The target is a Roseomonas protein annotated as a phosphonate transporter, and the sequence may be a single domain of it.

Target sequence: MFDWLSTATAAELDSLPFGVISMSLDATVEHYNAMEGKLAGLTPGRVVGRNFFTSVAPCMNNAMVAGRFAEEAEIDAIIDYVLTLRMAPQRVKLRLLKRQDAKRMYVVVERRS

The site spans the target's N-terminal helices, the adjoining loops and several strands, mixing hydrophobic and charged side chains. The binder is a nanobody, with binding loops CDR1, CDR2 and CDR3.

Starting nanobody: QVQLVESGGGLVQAGGSLRLSCAASGITFSLSSLAWYRQDPGKQRALVARIDVLGRTDYDDSVKGRFTISRDNAKNTVHLQMNSLKPEDTAVYYCNARDEFLRQDYWGQGTQVTVSS

Backbone model:
Amino acid sequence: MFDWLSTATAAELDSLPFGVISMSLDATVEHYNAMEGKLAGLTPGRVVGRNFFTSVAPCMNNAMVAGRFAEEAEIDAIIDYVLTLRMAPQRVKLRLLKRQDAKRMYVVVERRS
Amino acid sequence: QVQLVESGGGLVQAGGSLRLSCAASGITFSLSSLAWYRQDPGKQRALVARIDVLGRTDYDDSVKGRFTISRDNAKNTVHLQMNSLKPEDTAVYYCNARDEFLRQDYWGQGTQVTVSS
């Protein structure tokens, strides 16, 4: 999953039927795909350049998500999660992706539950 | 439970065409990479064609220009259009789905393709 995410164009990411957040190693959002923007109720252009965990998605600013990205050099994890972004809680699966030698890390959101 | 059901195999003369189909259920199809493999007697399964989540394709050199893999995410199906068939294309063909989110591989039962000269 990491390999094709890292080589995908913005248009390719925006064609996906699930949420993708691409961020720098300091958690600055580099891409917020169209599906996540639609389902979260956020405009991607207003999200890019913000810190994902402190500004965009504070519900993920905890030891289960943000803490792992801060502390672990390598992540490939699938976790069940409850999103509380704007409205009623949503059960999702998160795929957390980080590689030691990469300049980007990812959160992938599947809302199928 | 996951199911992959292949169809479209059979006997065909050299130079003919077949269209293999694979219907998937019990997986998140849009998050899956899909492939066709072949198996010759006494050999391991070999990749024939692959299509990833983004629709990017990869082919074995022996089938480039003759075979086309495609996917239909609305119907949860993957296809292999096999044109200009040769006797050496004779094998059992297997559908493979890799759920990229769950990191799991699934396999069909296989369909026989026989190309007579």
């Amino acid at each position: 999953m990491f390999d094709w995410l890292s080589t995908a164009t913005a248009a390719e990411l925006d064609s996906l039927p699930f949420g993708v957040i691409s961020m720098s190693l300091d958690a600055t959002v580099e891409h917020y795909n169209a599906m996540e923007g639609k389902l979260a109720g956020l405009t991607p252009g207003r999200v890019v350049g913000r810190n994902f965990f402190t500004s965009v998605a504070p519900c993920m600013n905890n030891a289960m998500v943000a803490g792992r990205f801060a502390e672990e050099a390598e992540i490939d994890a699938i976790i069940d999660y409850v999103l509380t972004l704007r409205m009623a809680p949503q059960r999702v699966k998160l795929r957390l992706l980080k590689r030691q030698d990469a300049k980007r890390m990812y959160v992938v959101v599947e809302r199928r539950s | 439970q996951v199911q992959l059901v292949e169809s479209g195999g059979g006997l065909v003369q050299a130079g003919g065409s077949l269209r293999l189909s694979c219907a998937a259920s019990g997986i998140t199809f849009s998050l899956s990479s899909l492939a066709w493999y072949r198996q010759d007697p006494g050999k391991q399964r070999a990749l024939v064609a692959r299509i990833d989540v983004l629709g990017r394709t990869d082919y074995d050199d022996s089938v480039k220009g003759r075979f086309t893999i495609s996917r239909d995410n609305a119907k949860n199906t993957v296809h292999l259009q096999m044109n200009s068939l040769k006797p050496e294309d004779t094998a059992v063909y297997y559908c493979n789905a890799r759920d990229e989110f769950l990191r799991q591989d699934y396999w069909g039962q296989g369909t026989q393709v026989t190309v007579s000269s």

Every structure and binding outcome here is a prediction from a modelled interface, not a measurement. Each candidate is made from, and compared with, the incumbent, the best design so far. Numbering runs sequentially along each chain, without an antibody scheme, and target residues are always identified as such.

## Candidate 1

Leu31 in CDR1 touches target Phe18 and Glu110, while Val53 in CDR2 touches target Trp4 and Phe18. What is the verdict on Leu31Phe + Val53Pro?

Result: Predicted to be neutral, so the incumbent stays. Phe31 adds target Met1 while Pro53 loses target Phe18, changes that may offset each other.

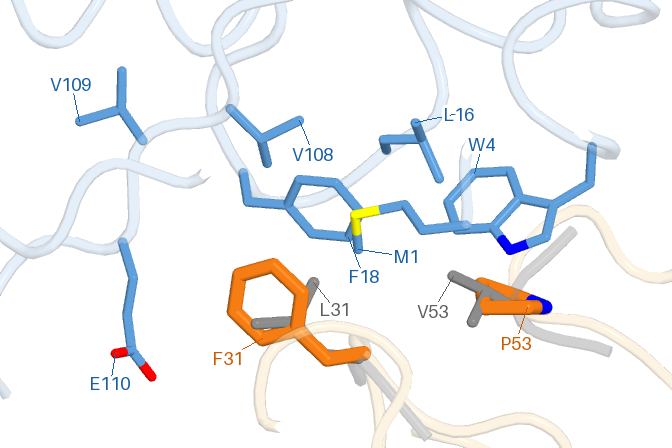
Leu31Phe + Val53Pro near target Trp4, Phe18 and Glu110, with old side chains gray, new ones orange and target residues blue. Only one of the repeated predictions is pictured each time, with dashes for its possible hydrogen bonds; a bond that most other predictions lack is treated as absent in the text.

## Candidate 2

Leu31 rests against target Phe18 and Glu110, and Leu102 in CDR3 grazes target Ile78. Which way does binding move with Leu31Phe + Leu102Asp?

Result: Upward in the prediction, and both mutations are kept. Phe31 adds target Pro17 and Arg112, Asp102 remains peripheral, and binder Glu100 gains a salt bridge to target Arg95. The ring's broader coverage may help, but neither mutation is tested alone.

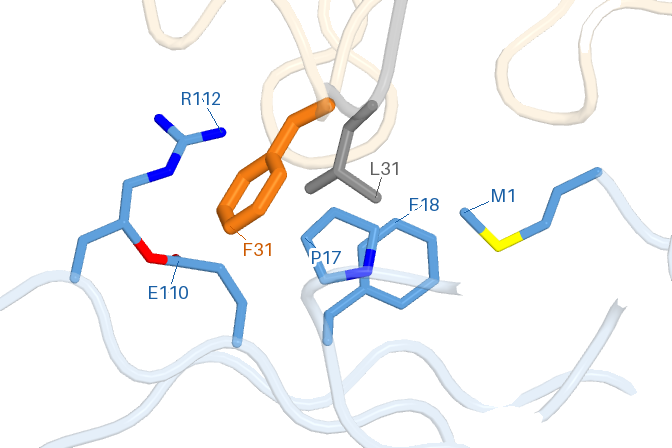
Leu31Phe beside target Pro17, Phe18, Glu110 and Arg112.

## Candidate 3

Leu54 in CDR2 nestles among target Trp4, Glu12 and Leu16. Does the Leu54Ser variant lose affinity?

Result: Yes, predicted affinity falls steeply, and the incumbent stays. No reliable binding pose emerges. Serine is probably too small and polar for this largely hydrophobic spot.

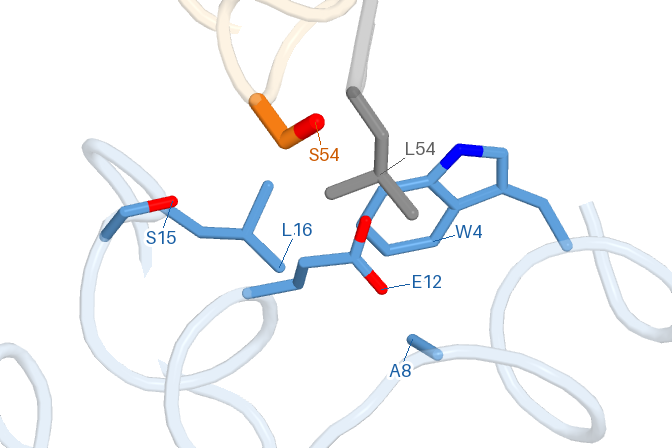
Leu54Ser among target Trp4, Ala8, Glu12 and Leu16.

## Candidate 4

Asp102 scarcely reaches target Ile78. Does Asp102Tyr make the binder less effective?

Result: No, it is predicted to be about equally effective, and is not kept. Tyr102 meets target Lys93 and hydrogen-bonds to target Glu110. Losses elsewhere, including binder Asp99's salt bridge to target Arg112, may cancel the gain.

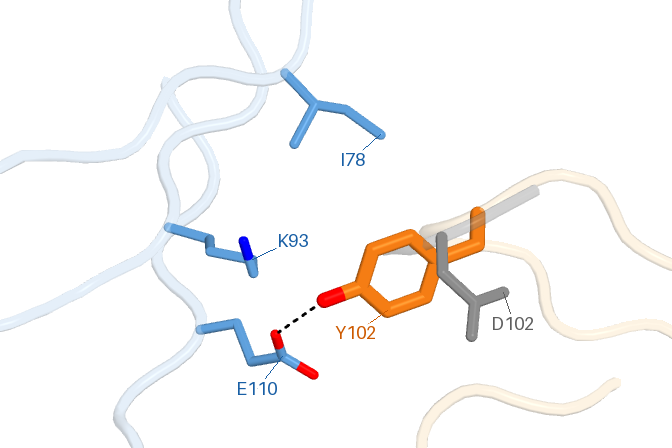
Asp102Tyr near target Ile78, Lys93 and Glu110.

## Candidate 5

Asp52 in CDR2 lies against target Trp4. Is Asp52Asn a help, a hindrance or neither?

Result: A predicted help, and it is carried forward. Asn52 only brushes target Trp4, so contacts do not explain the gain. A neutral amide may cost less to shield from water than a carboxylate.

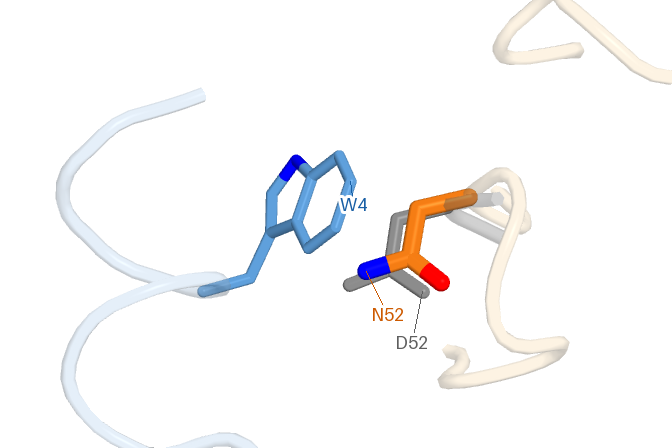
Asp52Asn beside target Trp4.

## Candidate 6

Arg56 in CDR2 hydrogen-bonds to target Thr7 and forms a salt bridge with target Glu12. Phe101 in CDR3 contacts target Phe18, Arg95, Val108 and Glu110. What is the verdict on Arg56Val + Phe101Met?

Result: Strongly detrimental in the model, so neither is kept. Val56 loses the hydrogen bonds and salt bridge, whereas Met101 retains much of the strand contact. The lost polar bonds are a likely cause, though removing the ring may also matter.

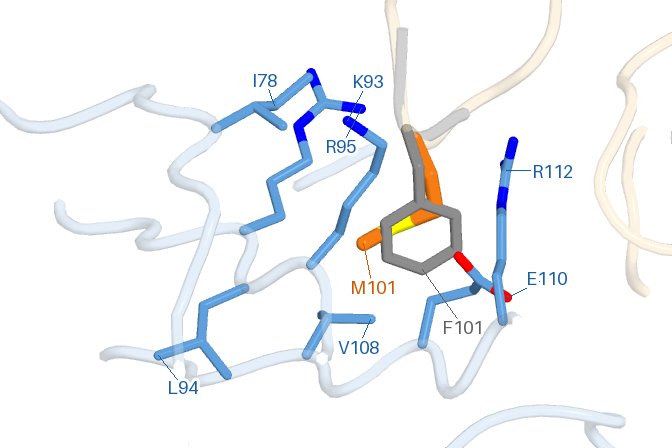
Phe101Met against target Lys93, Arg95, Val108 and Glu110.

## Candidate 7

Val53 touches target Trp4, and Asp102 skims target Ile78. In which direction does Val53Pro + Asp102Arg shift binding?

Result: Upward: predicted binding improves, giving a new incumbent. Pro53 stays on target Trp4, and Arg102 forms a salt bridge with target Glu110, although two bridges disappear elsewhere. The new charge pair or a proline-stiffened loop could be responsible.

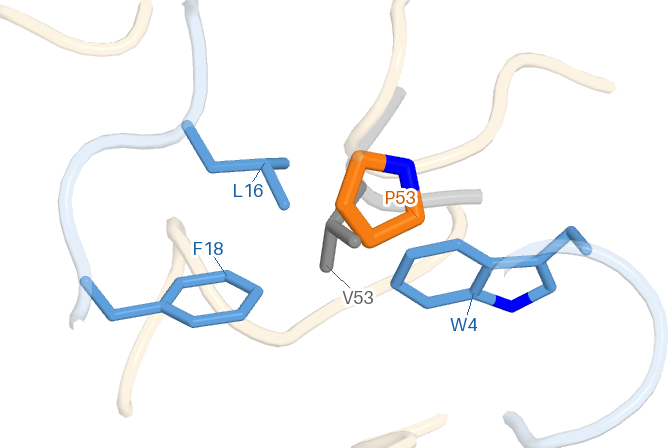
Val53Pro near target Trp4, Leu16 and Phe18.

## Candidate 8

Phe31 now spans target Met1, Phe18, Val108 and Glu110. Does Phe31Val cost affinity?

Result: Yes, computed affinity drops, and Phe31 stays. Val31 reaches only target Phe18, suggesting that a short side chain cannot cover this surface.

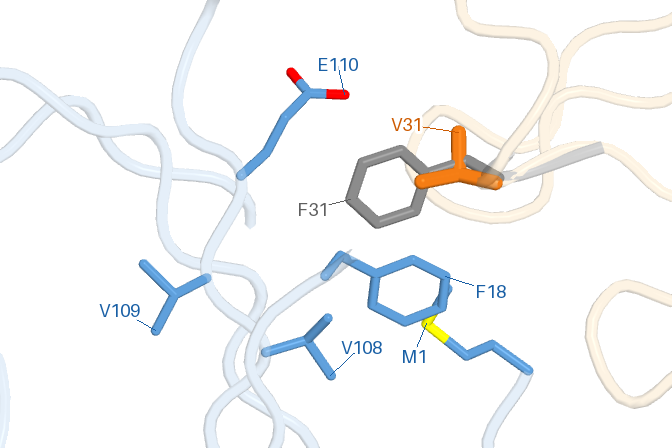
Phe31Val with target Met1, Phe18, Val108 and Glu110.

## Candidate 9

In CDR1, Thr28 makes marginal contact with target Glu110, and Ser30 sits against target Pro17. Does Thr28Asn + Ser30Ile render the binder less effective?

Result: No, it is predicted to be more effective, and both are kept. Asn28 hydrogen-bonds to target Glu110, while Ile30 covers target Pro17 and Phe18. The longer polar reach, the added hydrophobic surface or both may contribute.

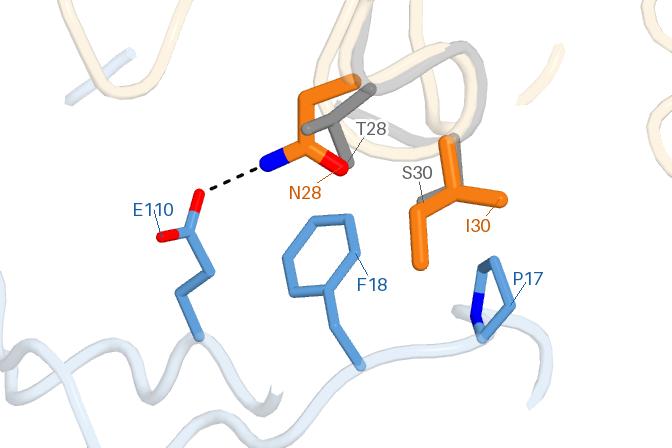
Thr28Asn + Ser30Ile beside target Pro17, Phe18 and Glu110.

## Candidate 10

Leu54 is surrounded by target Trp4, Ala8, Glu12 and Leu16. Does Leu54Tyr help, hinder or do neither?

Result: A large predicted hindrance, so Leu54 stays. Tyr54 keeps those neighbours and hydrogen-bonds to the backbone of target Trp4, but binder Ile30, Arg56 and Glu100 each lose an interaction. The bulky ring probably nudges the interface out of register.

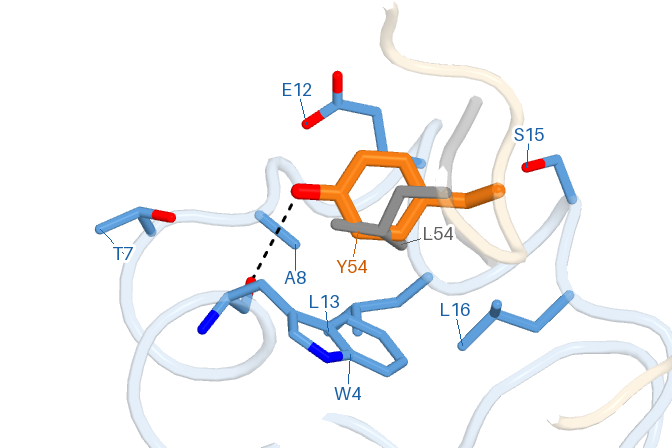
Leu54Tyr among target Trp4, Ala8, Glu12 and Leu16.

## Candidate 11

Phe31 leans on target Phe18 and Glu110, and Asn52 lightly touches target Trp4. What is the verdict on Phe31Leu + Asn52Val?

Result: Predicted to be highly detrimental, and discarded. The model finds no dependable pose. Leu31 is compatible with the starting interface, which casts some suspicion on Val52, but the effects cannot be separated.

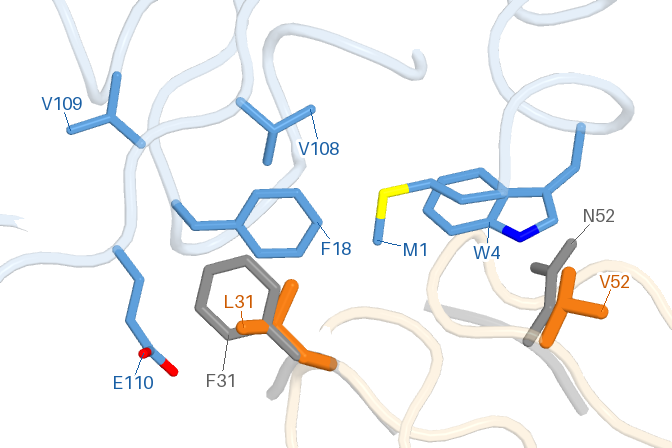
Phe31Leu + Asn52Val near target Trp4, Phe18 and Glu110.

## Candidate 12

Pro53 tucks against target Trp4 and Phe18. Which way does Pro53Trp move binding?

Result: Sharply downward in the prediction, so Pro53 stays. The complex cannot be modelled with confidence. There is probably too little room for an indole beside these two target rings.

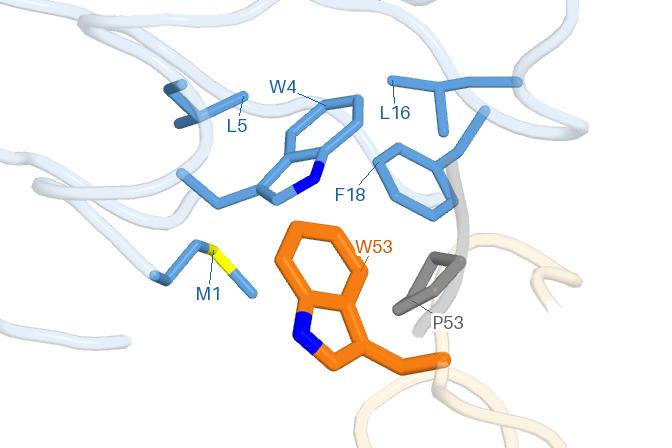
Pro53Trp beside target Trp4, Leu16 and Phe18.

## Candidate 13

Pro53 contacts target Trp4 and Phe18. Arg56 bonds to both the backbone and side chain of target Thr7 and pairs with target Glu12. Does Pro53Ile + Arg56Lys lose affinity?

Result: Yes, a large loss is predicted, and the incumbent stays. Ile53 keeps both neighbours and Lys56 keeps the salt bridge, but the bonds to target Thr7 vanish. Charge alone may not replace arginine's hydrogen-bonding group, although losing proline could also alter the loop.

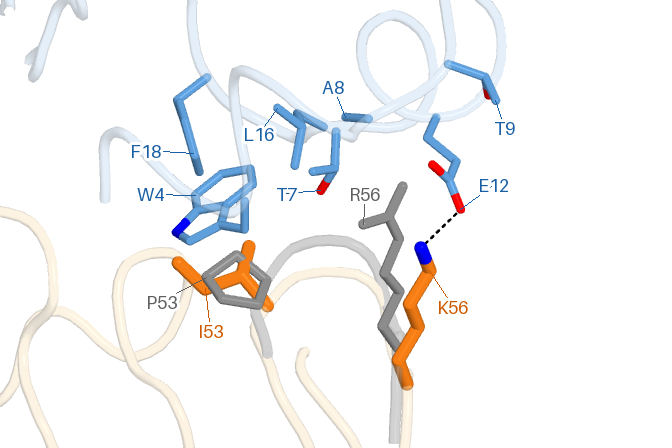
Pro53Ile + Arg56Lys with target Trp4, Thr7, Glu12 and Phe18.

## Candidate 14

Phe31 meets target Phe18 and Glu110, with Asn52 at the fringe of target Trp4. Does Phe31Trp + Asn52Gln make the binder less effective?

Result: Yes, far less effective in the model, and neither is kept. No convincing pose appears. Both side chains grow, so crowding is plausible, but there are no contacts to confirm it.

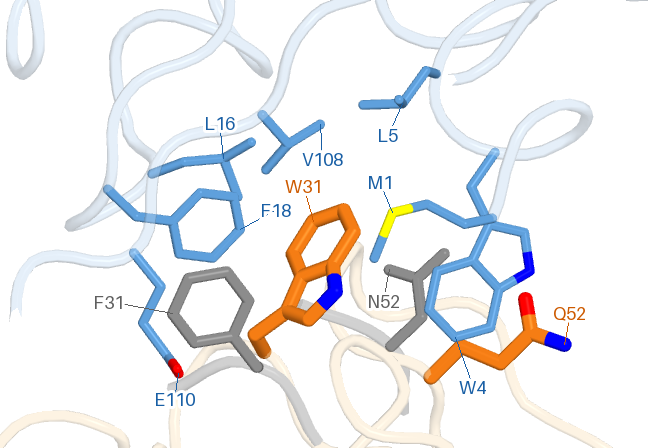
Phe31Trp + Asn52Gln near target Trp4, Phe18 and Glu110.

## Candidate 15

Gln104 in CDR3 has no consistent contact with the target. Is Gln104Glu a help, a hindrance or neither?

Result: Neither, as predicted binding hardly changes, and the incumbent stays. Glu104 also makes no lasting contact, so its charge is probably too distant to matter.

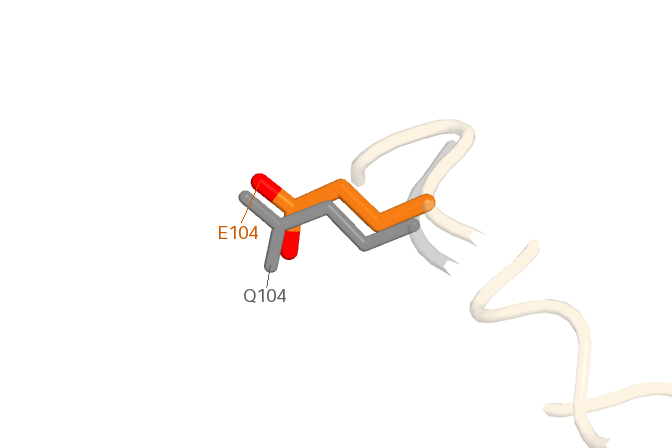
Gln104Glu, with no target residue close enough to draw.

## Candidate 16

Ser33 in CDR1 and Arg98 in CDR3 lack stable target contacts. Arg102 pairs with target Glu110 but lies near the positive target Arg112. What is the verdict on Ser33Thr + Arg98Asn + Arg102Tyr?

Result: Predicted to be beneficial, and all three are kept. Tyr102 lies against target Ile78 and Lys93 and hydrogen-bonds to target Glu110, presumably easing the repulsion. Tyrosine here is neutral against aspartate in candidate 4, however, so Thr33 and Asn98, still off the interface, may contribute indirectly.

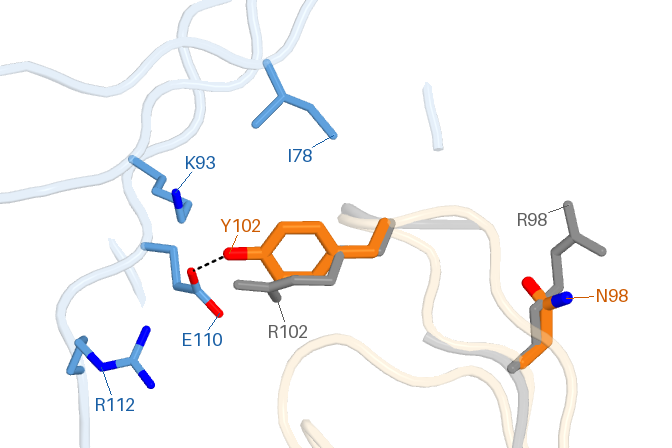
Arg98Asn + Arg102Tyr with target Ile78, Lys93, Glu110 and Arg112.

## Candidate 17

Asn28 and Tyr102 both hydrogen-bond to target Glu110, and Arg56 holds target Thr7 and Glu12. In which direction does Asn28Phe + Arg56Glu + Tyr102Gln shift binding?

Result: Steeply downward in the prediction, so the incumbent stays. No trustworthy pose is found. Glu56 would probably repel target Glu12, though the other two mutations may share the blame.

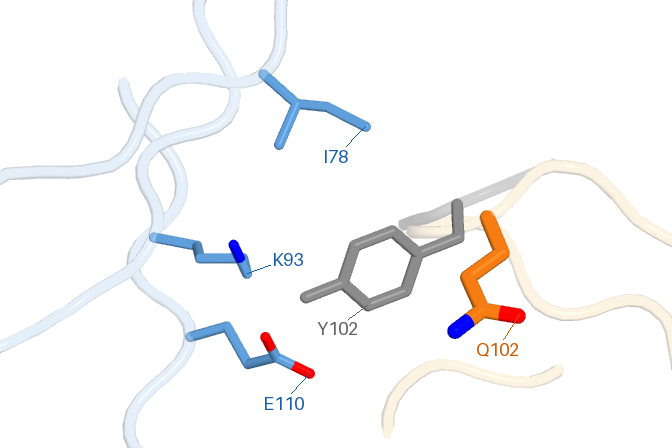
Tyr102Gln, laid onto the incumbent's pose, near target Ile78, Lys93 and Glu110.

## Candidate 18

Tyr102 contacts target Ile78, Lys93 and Glu110. Arg103 in CDR3 forms a salt bridge with target Asp76 and rests beside target Arg95. Does Tyr102Trp + Arg103Trp lose affinity?

Result: Yes, modelled affinity declines, and neither is kept. Trp102 reproduces the tyrosine's contacts, but Trp103 hardly reaches target Asp76 or Arg95. The missing salt bridge is the likelier cause, though it is not isolated.

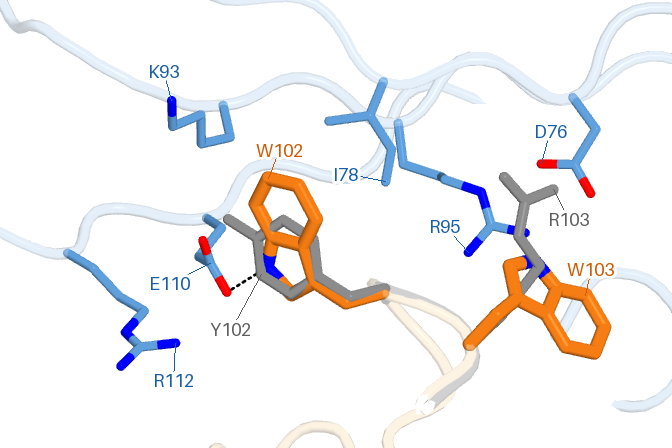
Tyr102Trp + Arg103Trp near target Asp76, Lys93, Arg95 and Glu110.

## The overall best

Candidate 16 is the best design and is predicted to bind far better than the start, with a confidently modelled interface. It carries Thr28Asn + Ser30Ile + Leu31Phe + Ser33Thr + Asp52Asn + Val53Pro + Arg98Asn + Leu102Tyr.

Final nanobody: QVQLVESGGGLVQAGGSLRLSCAASGINFIFSTLAWYRQDPGKQRALVARINPLGRTDYDDSVKGRFTISRDNAKNTVHLQMNSLKPEDTAVYYCNANDEFYRQDYWGQGTQVTVSS

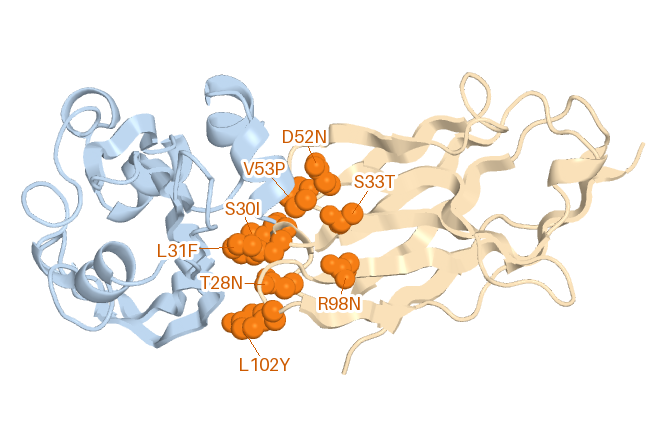
The final complex, with the target pale blue, the binder pale orange and side chains that differ from the start as orange spheres.

## What this target wants

Against the target's helices, the predictions favor a closely fitted CDR2: neutral Asn52 and compact Pro53 by target Trp4, medium-sized hydrophobic Leu54, and Arg56 engaging target Thr7 and Glu12. In CDR1 they favor Ile30 and Phe31 over the patch around target Phe18, with Asn28 donating a hydrogen bond to target Glu110.

Along the strands, the favored CDR3 uses the backbones of Glu100 and Phe101 to bond with target Arg95, the rings of Phe101 and Tyr102 for packing, and Arg103 to pair with target Asp76. Position 102 accepts varied side chains. Only the preferences at positions 31, 52 and 54 are backed by single mutations that change the outcome.

The predictions argue against shrinking Phe31, putting a bulky ring at 53 or 54, or making 54 small and polar. Every combination that replaces Arg56 or Arg103 is also predicted to bind worse.